The target is dynein light chain from Hexamitinae.

Target sequence: MQEFSNVISDMPEDRLDKVKKILIDTFKIQNKSSGEYAVILKDLMDNKMGPTWHAIVGKSFGSDIMHESYQYLNCTYGQWSIIVFKAGYL

Starting minibinder: EDTLSMEFDDDDLYVSLSLATAESVEVEYEEDDDRDTLYIVLPYSNGSYAKIKIFRDRDGSPPFEVRPRKRRRR

The predicted pose of the binder on its target:
């Protein structure tokens, strides 16, 4: 069973719910590498939430993201540590 | 190509970034005695920017290798 943990976000609750569903849909696909998941996740975010999203996917890493946007999620889902954030939309 | 992709440590970390509106990209890698750190900065024309810091400690973890790769347009 895969669950969200260590959720850190500045998103409003309804936006966070939408992004969590995108994460579920992404990681439902089996037998993918972190790179395949990162690409799929970024593409889905751009499609469903508008451009320009960035995705980081890995197993064991720390992060410190300094940005001026309120469109940020950092969480663990199953075995994956995941960051998505939006920047550069003009 | 409007995407930057960087893979580290054979599938343990992947970064997929949009470059479509970035004025530049700066990537730096720093090795300290007990930590490897990756810095990425994407400044934008409207005065905003993204700063990304990613790190791993060397307390018995596999070596952290930085191998930046450009993604071909699909």
């Amino acid at each position: 069973m895969q669950e969200f943990s260590n959720v850190i976000s500045d998103m409003p609750e309804d936006r966070l719910d939408k992004v969590k569903k995108i994460l579920i849909d992404t990681f439902k696909i089996q037998n993918k590498s972190s790179g395949e998941y990162a690409v799929i996740l970024k593409d889905l975010m751009d499609n469903k939430m508008g451009p320009t999203w960035h995705a980081i996917v890995g197993k064991s890493f720390g992060s410190d993201i300094m940005h001026e946007s309120y469109q940020y999620l950092n969480c663990t889902y199953g075995q994956w540590s995941i960051i998505v954030f939006k920047a550069g939309y003009l | 190509e409007d995407t930057l992709s960087m893979e580290f440590d054979d599938d343990d970390l992947y970064v997929s970034l949009s470059l479509a509106t970035a004025e530049s990209v700066e990537v730096e890698y720093e090795e300290d005695d007990d930590r490897d750190t990756l810095y990425i900065v994407l400044p934008y024309s409207n005065g905003s920017y993204a700063k990304i810091k990613i790190f791993r400690d060397r307390d018995g973890s596999p070596p952290f290798e930085v191998r930046p790769r450009k993604r071909r347009r699909r």

All the structures and binding outcomes here are computed predictions, and none has been measured.

Problem: I'm worried the binder mutations Tyr44Phe and Pro68Ser might wreck binding. Should I be?

Solution: No, predicted binding is about the same, and the starting design remains the baseline. Phe44 keeps the tyrosine's contacts with the target's Ala87 and Gly88 and adds His54, while Ser68 comes to rest against target Tyr72. The ring at 44 seems able to do its job without a hydroxyl.

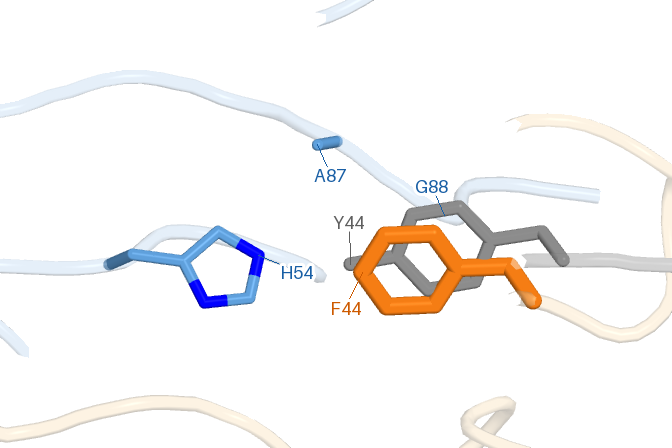
Tyr44Phe beside target His54, Ala87 and Gly88, with the old side chain in gray, the new one in orange and target residues in blue. Here and below, any dashes link polar atoms that lie close in one sampled model; the text counts only contacts that most of the models share.

Problem: Any binding penalty from Leu13Val and Arg71Ile?

Solution: None; the prediction is a large bonus, and this pair joins the baseline. On the binder's second strand, Val13 keeps the contact with target Phe61 and adds Gly58. In the binder's tail, Arg71 had no lasting partner, whereas Ile71 nestles against the target's Met66, His67 and Ala87 and forms a backbone hydrogen bond with His67. A compact hydrophobic side chain plausibly anchors the tail, though the two mutations share the credit.

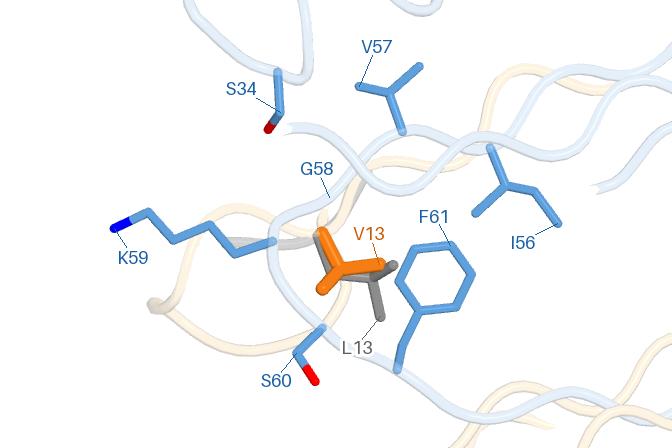
Leu13Val among target residues including Ile56, Gly58 and Phe61.

Problem: Do Val13Ile and Tyr14Trp cost us anything in binding to the target?

Solution: Yes, some predicted binding is lost, so the baseline stays. Ile13 still touches target Phe61 but gives up Gly58. Trp14 retains the backbone hydrogen bond to target Val57 and the contacts with Ser34 and Gly35 on the target's helix, but no longer reaches Ala38. Both side chains grow yet touch less, which suggests a poorer fit.

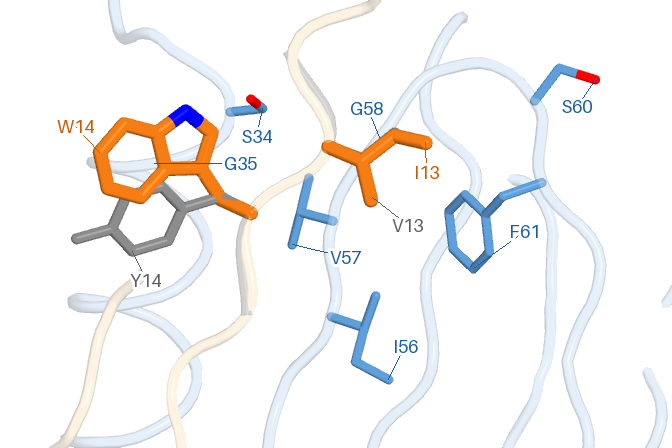
Val13Ile and Tyr14Trp near target Ser34, Gly35, Val57, Gly58 and Phe61.

Problem: Hypothetically, would Glu1Lys, Glu65Ser and Arg69His make this binder worse at binding the target or better?

Solution: Worse, in the model, and none is kept. Lys1 forms salt bridges with the target's Asp43 and Asp46, although it also sits near the like-charged Lys42. Ser65 loses the backbone hydrogen bond to target Ser63. His69 gives up everything the arginine had: a salt bridge to target Asp64, backbone bonds to Ile65 and His67, and contact with Met66. Loosening the binder's sixth strand probably outweighs the new salt bridges.

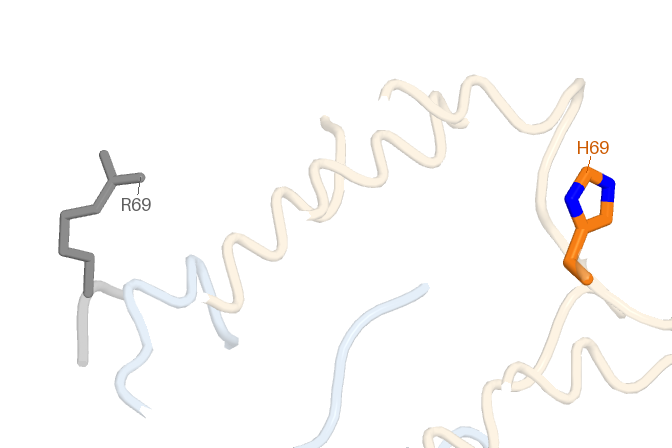
Arg69His, with the old binder laid onto the new pose and no target residue near enough to draw.

Problem: What do Tyr49Glu and Arg56Phe do to the strength of the complex?

Solution: They are predicted to weaken it greatly, and both are dropped. On the binder's fifth strand, Tyr49 lay against target Met66, which Glu49 only grazes. A charged carboxylate is a poor substitute for a ring beside methionine. Arg56 donated a hydrogen bond to the backbone of target Ser60, something a phenylalanine side chain cannot do, and Phe56 finds no other partner. Either loss could matter.

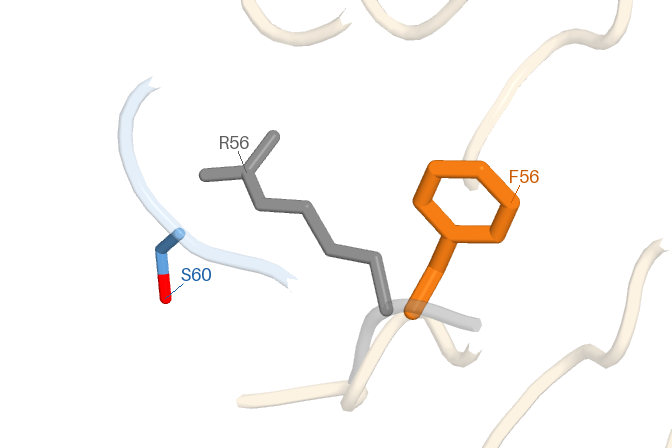
Arg56Phe next to target Ser60.

Problem: Should I worry that Ile54Thr, Ile71Leu and Arg73Lys might wreck binding?

Solution: Yes, binding is predicted to worsen sharply, and the baseline stands. The model cannot place this variant reliably, so we know only what the old residues did. Binder Ile54 touched the target's Ile56 and Phe61, Ile71 lay against Met66, His67 and Ala87, and Arg73 formed a salt bridge with Glu68. Threonine's hydroxyl may be unwelcome on that hydrophobic patch, but this round cannot single out a cause.

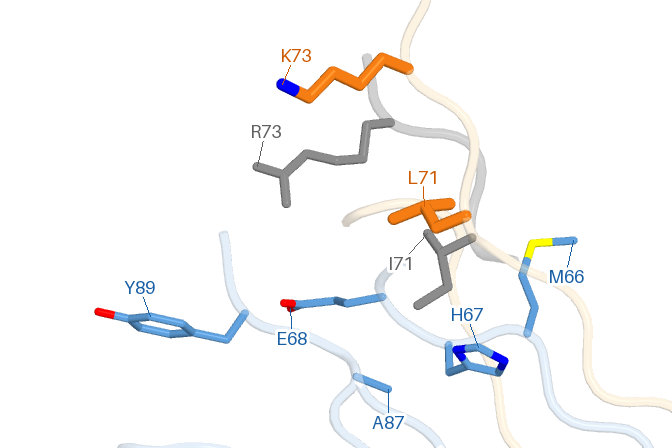
Ile71Leu and Arg73Lys with target Met66, His67, Glu68, Ala87 and Tyr89.

Problem: Is there a binding penalty for Ser16Leu, Ala50Ser and Pro63Val?

Solution: No, there is a predicted bonus, and all three enter the baseline. Leu16 meets the same target helix residues as the serine did, Ala38, Val39 and Lys42, and probably covers them better with its larger nonpolar surface. Ser50 adds a hydrogen bond to the backbone of target Met66, which alanine hardly reached. Val63 keeps the contacts with target Phe61 and Gly62 and gains a backbone hydrogen bond to Ser60, perhaps because valine has the amide hydrogen that proline lacks.

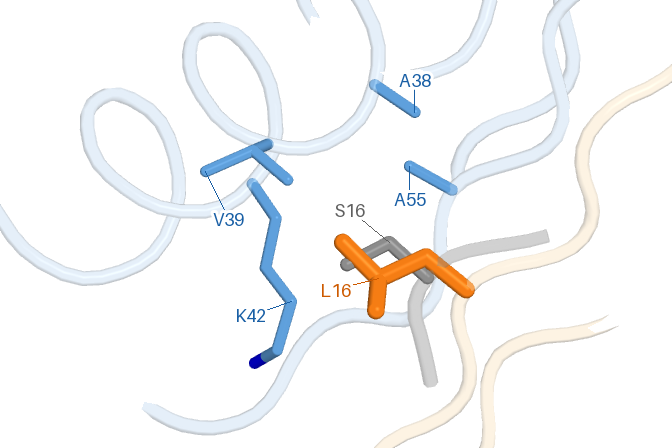
Ser16Leu with target Ala38, Val39, Lys42 and Ala55.

Problem: Will Tyr14Leu and Phe55Tyr cost us any binding?

Solution: Yes, a great deal in the model, so neither is carried forward. Tyr55 reproduces the phenylalanine's contacts with target Gly62 and Ser63. Leu14, like the earlier tryptophan, holds on to target Ser34, Gly35 and Val57 but loses Ala38. Tyrosine may have the right shape for this stretch of helix, although so small a contact change does not fully explain the drop.

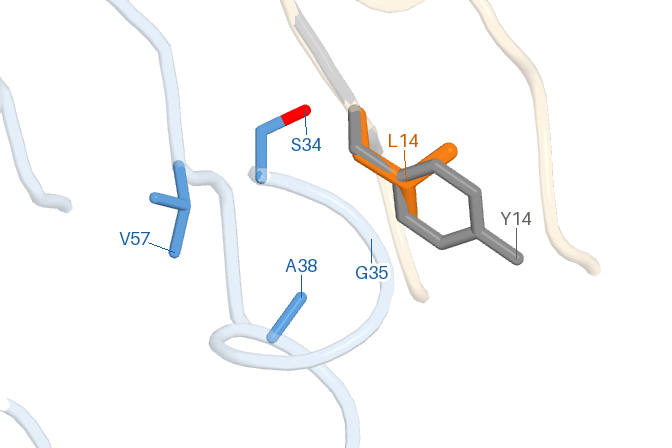
Tyr14Leu with target Ser34, Gly35, Ala38 and Val57.

Problem: Would Tyr44Asn, Glu65Gln and Ile71Val make this a worse binder or a better one?

Solution: Much worse, by prediction, leaving the baseline unchanged. Asn44 trades the tyrosine's ring contacts with target Ala87 and Gly88, and its hydrogen bond to Ala87, for a bond to the Gly88 backbone. Gln65 loses the backbone bond to target Ser63. Val71 no longer engages the target's Met66, His67, Glu68 or Ala87. With both ends of the sixth strand detached, the binder's tail appears to be peeling away.

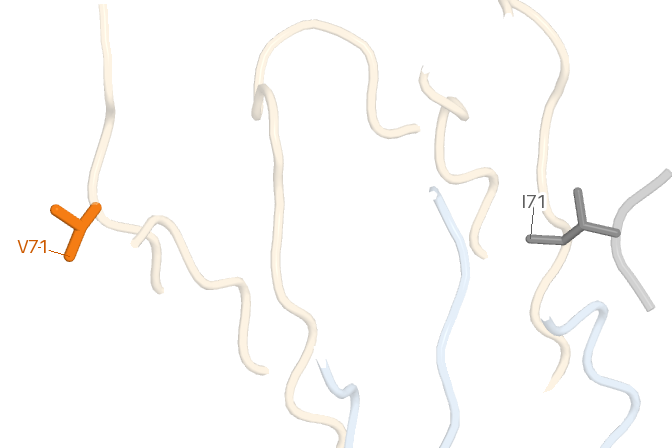
Ile71Val, with the old binder laid onto the new pose and no target residue within drawing range.

Problem: How do Lys51His and Val66Ser affect the strength of the complex?

Solution: The model shows nothing notable, and the baseline is retained. His51 touches target Met66 and pairs with its backbone just as the lysine did, so this position may rely mostly on its main chain. Binder Ser66 exchanges a hydrophobic contact with target Ile8 for a hydrogen bond to Asn74, apparently an even trade.

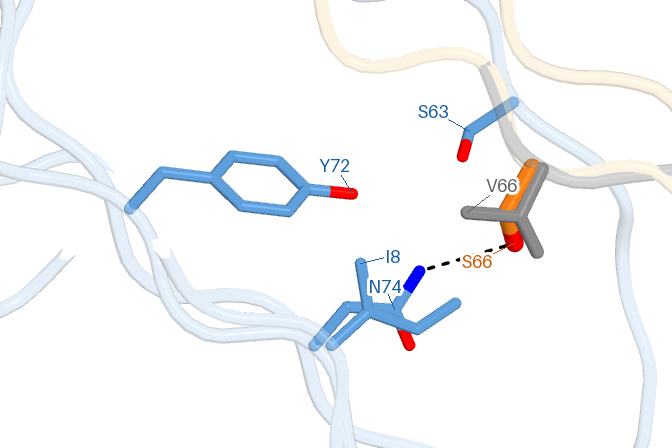
Val66Ser near target Ile8, Ser63, Tyr72 and Asn74.

Problem: I'm worried about what Leu17Ile, Tyr44His and Glu65Gln might do to binding. Should I be?

Solution: Yes, predicted binding falls steeply, and the mutations are discarded. Ile17 still touches target His54. His44 stays against target Ala87 and Gly88 but loses the hydrogen bond to Ala87. Gln65 again gives up the backbone bond to target Ser63, and binder Ser50 loses its bond to target Met66. Because Glu65Gln accompanies both asparagine and histidine at 44, we cannot tell how much those polar replacements hurt on their own.

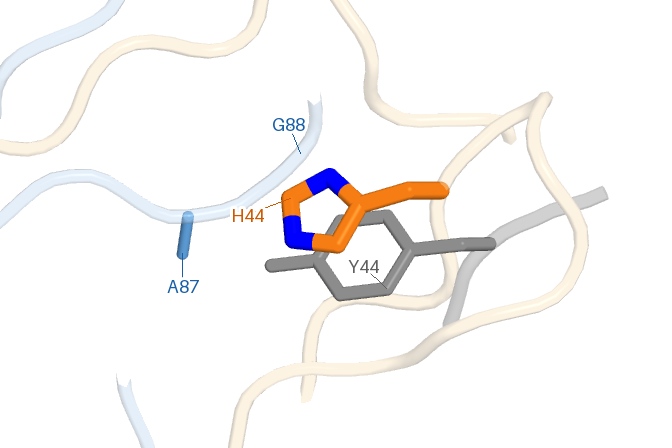
Tyr44His beside target Ala87 and Gly88.

Problem: Any binding penalty from Asp12Gln, Tyr49Asp and Pro68Gly?

Solution: Yes, a heavy predicted penalty, so the baseline holds. Gln12 preserves the backbone bond to target Lys59. Asp49, like glutamate before it, scarcely reaches target Met66. Gly68 largely loses the proline's contact with target Tyr72, and farther along the tail, binder Ile71 and Arg73 both let go of target Glu68. Serine seemed tolerable at 68, but glycine has no side chain and may leave the strand too flexible.

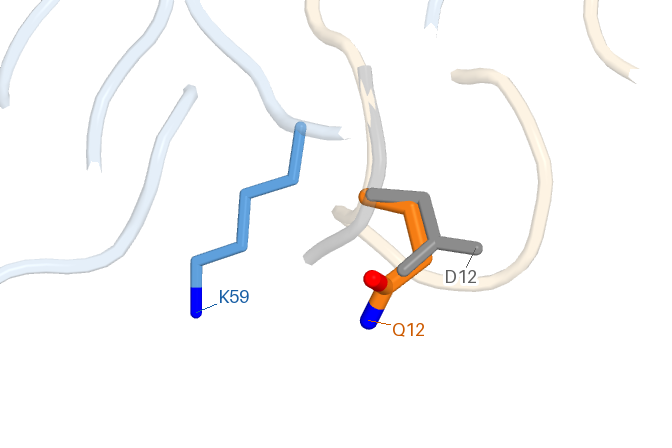
Asp12Gln next to target Lys59.

Problem: Do Ile52Ala, Pro62Leu and Glu65Asp cost us anything at the interface?

Solution: Yes, much predicted binding is lost, and none is adopted. Binder Ile52 rested on the target's hydrophobic Ile65 and Phe85. Ala52 only brushes Ile65 and misses Phe85, probably leaving a gap. Leu62 makes new contacts with target Ser60 and Phe61, but binder Val63 loses Phe61. Even the conservative Asp65 fails to keep the backbone bond to target Ser63.

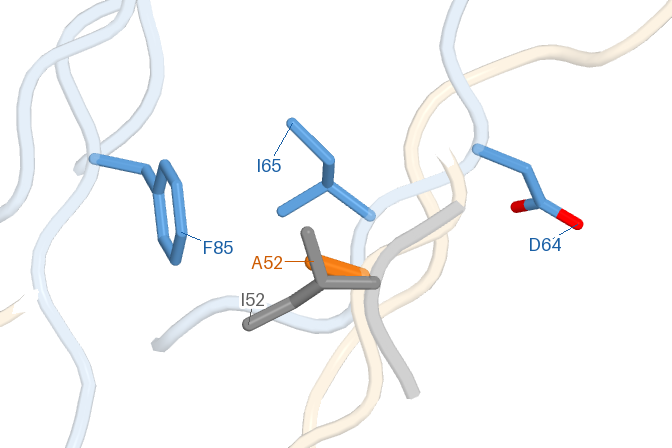
Ile52Ala with target Asp64, Ile65 and Phe85.

Problem: Hypothetically, would Leu16Trp, Ala20Thr and Arg69Val leave binding worse or better?

Solution: Far worse, according to the model, and we keep the baseline. Trp16 touches the same target residues as leucine, so its bulk buys no new partners. Thr20 loses a faint contact with target Thr52. Val69, like the earlier histidine, forfeits the salt bridge to target Asp64, the backbone bonds to Ile65 and His67, and the contact with Met66. Arginine's reach and charge may be what hold this strand in place.

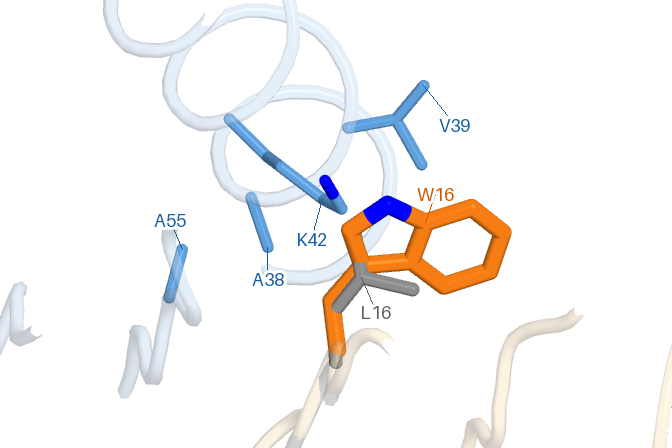
Leu16Trp with target Ala38, Val39, Lys42 and Ala55.

Problem: What do Asp12Ala, Tyr44Phe and Ile54Val do to the strength of the complex?

Solution: They strengthen it in the prediction, and this variant becomes the baseline. Ala12 keeps the backbone bond to target Lys59, while its binder neighbor Asp11 picks up contact with target Ser33 and hydrogen bonds to Ser34. Phe44 stays against target Ala87 and Gly88 without the tyrosine's hydrogen bond. Val54 remains hydrophobic and keeps target Phe61, but sheds Ile56, Ser63 and Ile65. The mutated residues' own contacts do not explain the gain, which may come from a better-seated Asp11.

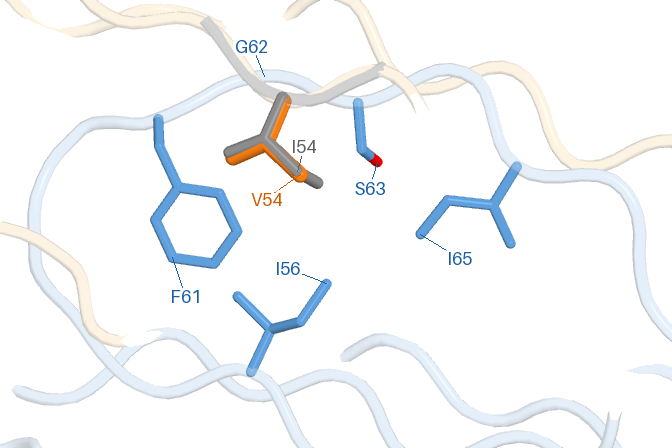
Ile54Val among target Ile56, Phe61, Gly62, Ser63 and Ile65.

Problem: Should I be worried that Leu42Asp, Arg67Lys and Lys70Arg might wreck binding?

Solution: Yes, binding is predicted to be far worse, and all three are set aside. No trustworthy bound arrangement emerges. In the baseline, binder Arg67 forms a salt bridge with target Asp64 and backbone bonds with Ser63 and Ile65, while Lys70 touches Ser69. Both swaps preserve charge. Leu42 only skims target His54, so an aspartate there might instead upset the binder's own fold, but that is a guess.

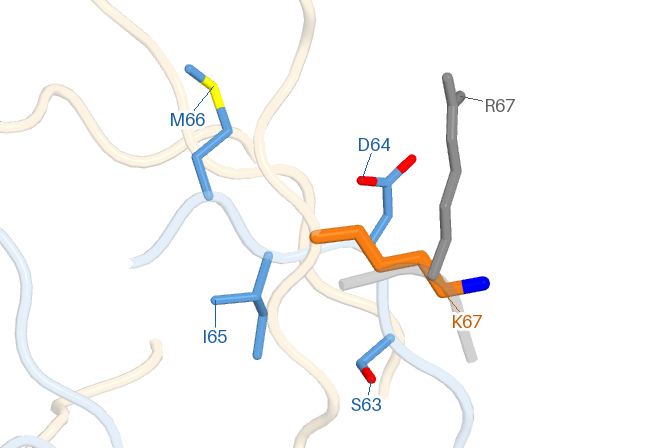
Arg67Lys beside target Ser63, Asp64, Ile65 and Met66, with the variant laid onto the earlier design's pose.

The best design overall comes from round 15 and carries Asp12Ala, Leu13Val, Ser16Leu, Tyr44Phe, Ala50Ser, Ile54Val, Pro63Val and Arg71Ile. It is predicted to bind far better than the start, with a confidently modelled interface.

Final sequence: EDTLSMEFDDDAVYVLLSLATAESVEVEYEEDDDRDTLYIVLPFSNGSYSKIKVFRDRDGSPVFEVRPRKIRRR

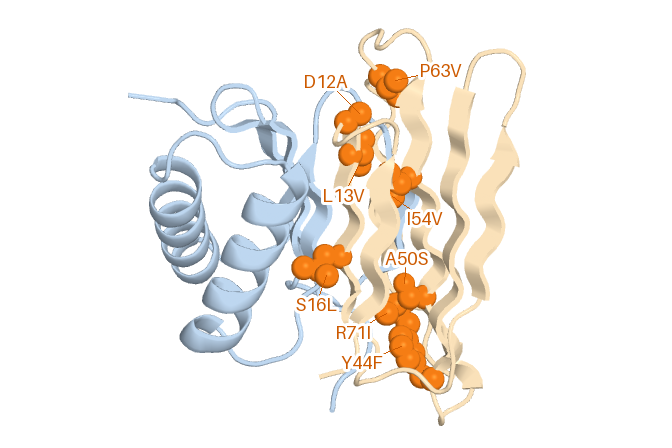
The final complex, with the target in pale blue, the binder in pale orange and side chains that differ from the start as orange spheres.

So what does this target want? The predictions favor a binder that pairs backbone to backbone along the target's His54 to Lys59 and Gly62 to His67, then fills the neighboring surface with well-fitted side chains. Since the mutations came in groups, each individual preference is an inference.

On the binder, the predictions favor Asp11 for hydrogen bonding to target Ser34, Tyr14 and Leu16 against the target's helix, and valines at 13, 54 and 63 around target Phe61. They favor Ile52 over target Ile65 and Phe85, a phenyl ring at 44 beside target Ala87 and Gly88, and Tyr49, Ser50 and Ile71 around target Met66. The tail does best with Glu65 retained and with Arg67 and Arg69 paired to target Asp64.

The changes to avoid, on these predictions, are acidic residues at 49, strongly polar ones at 42, 44 or 54, and alanine at 52. Replacing Tyr14, Glu65, Arg69 or Ile71 also looks risky, even with a close chemical relative.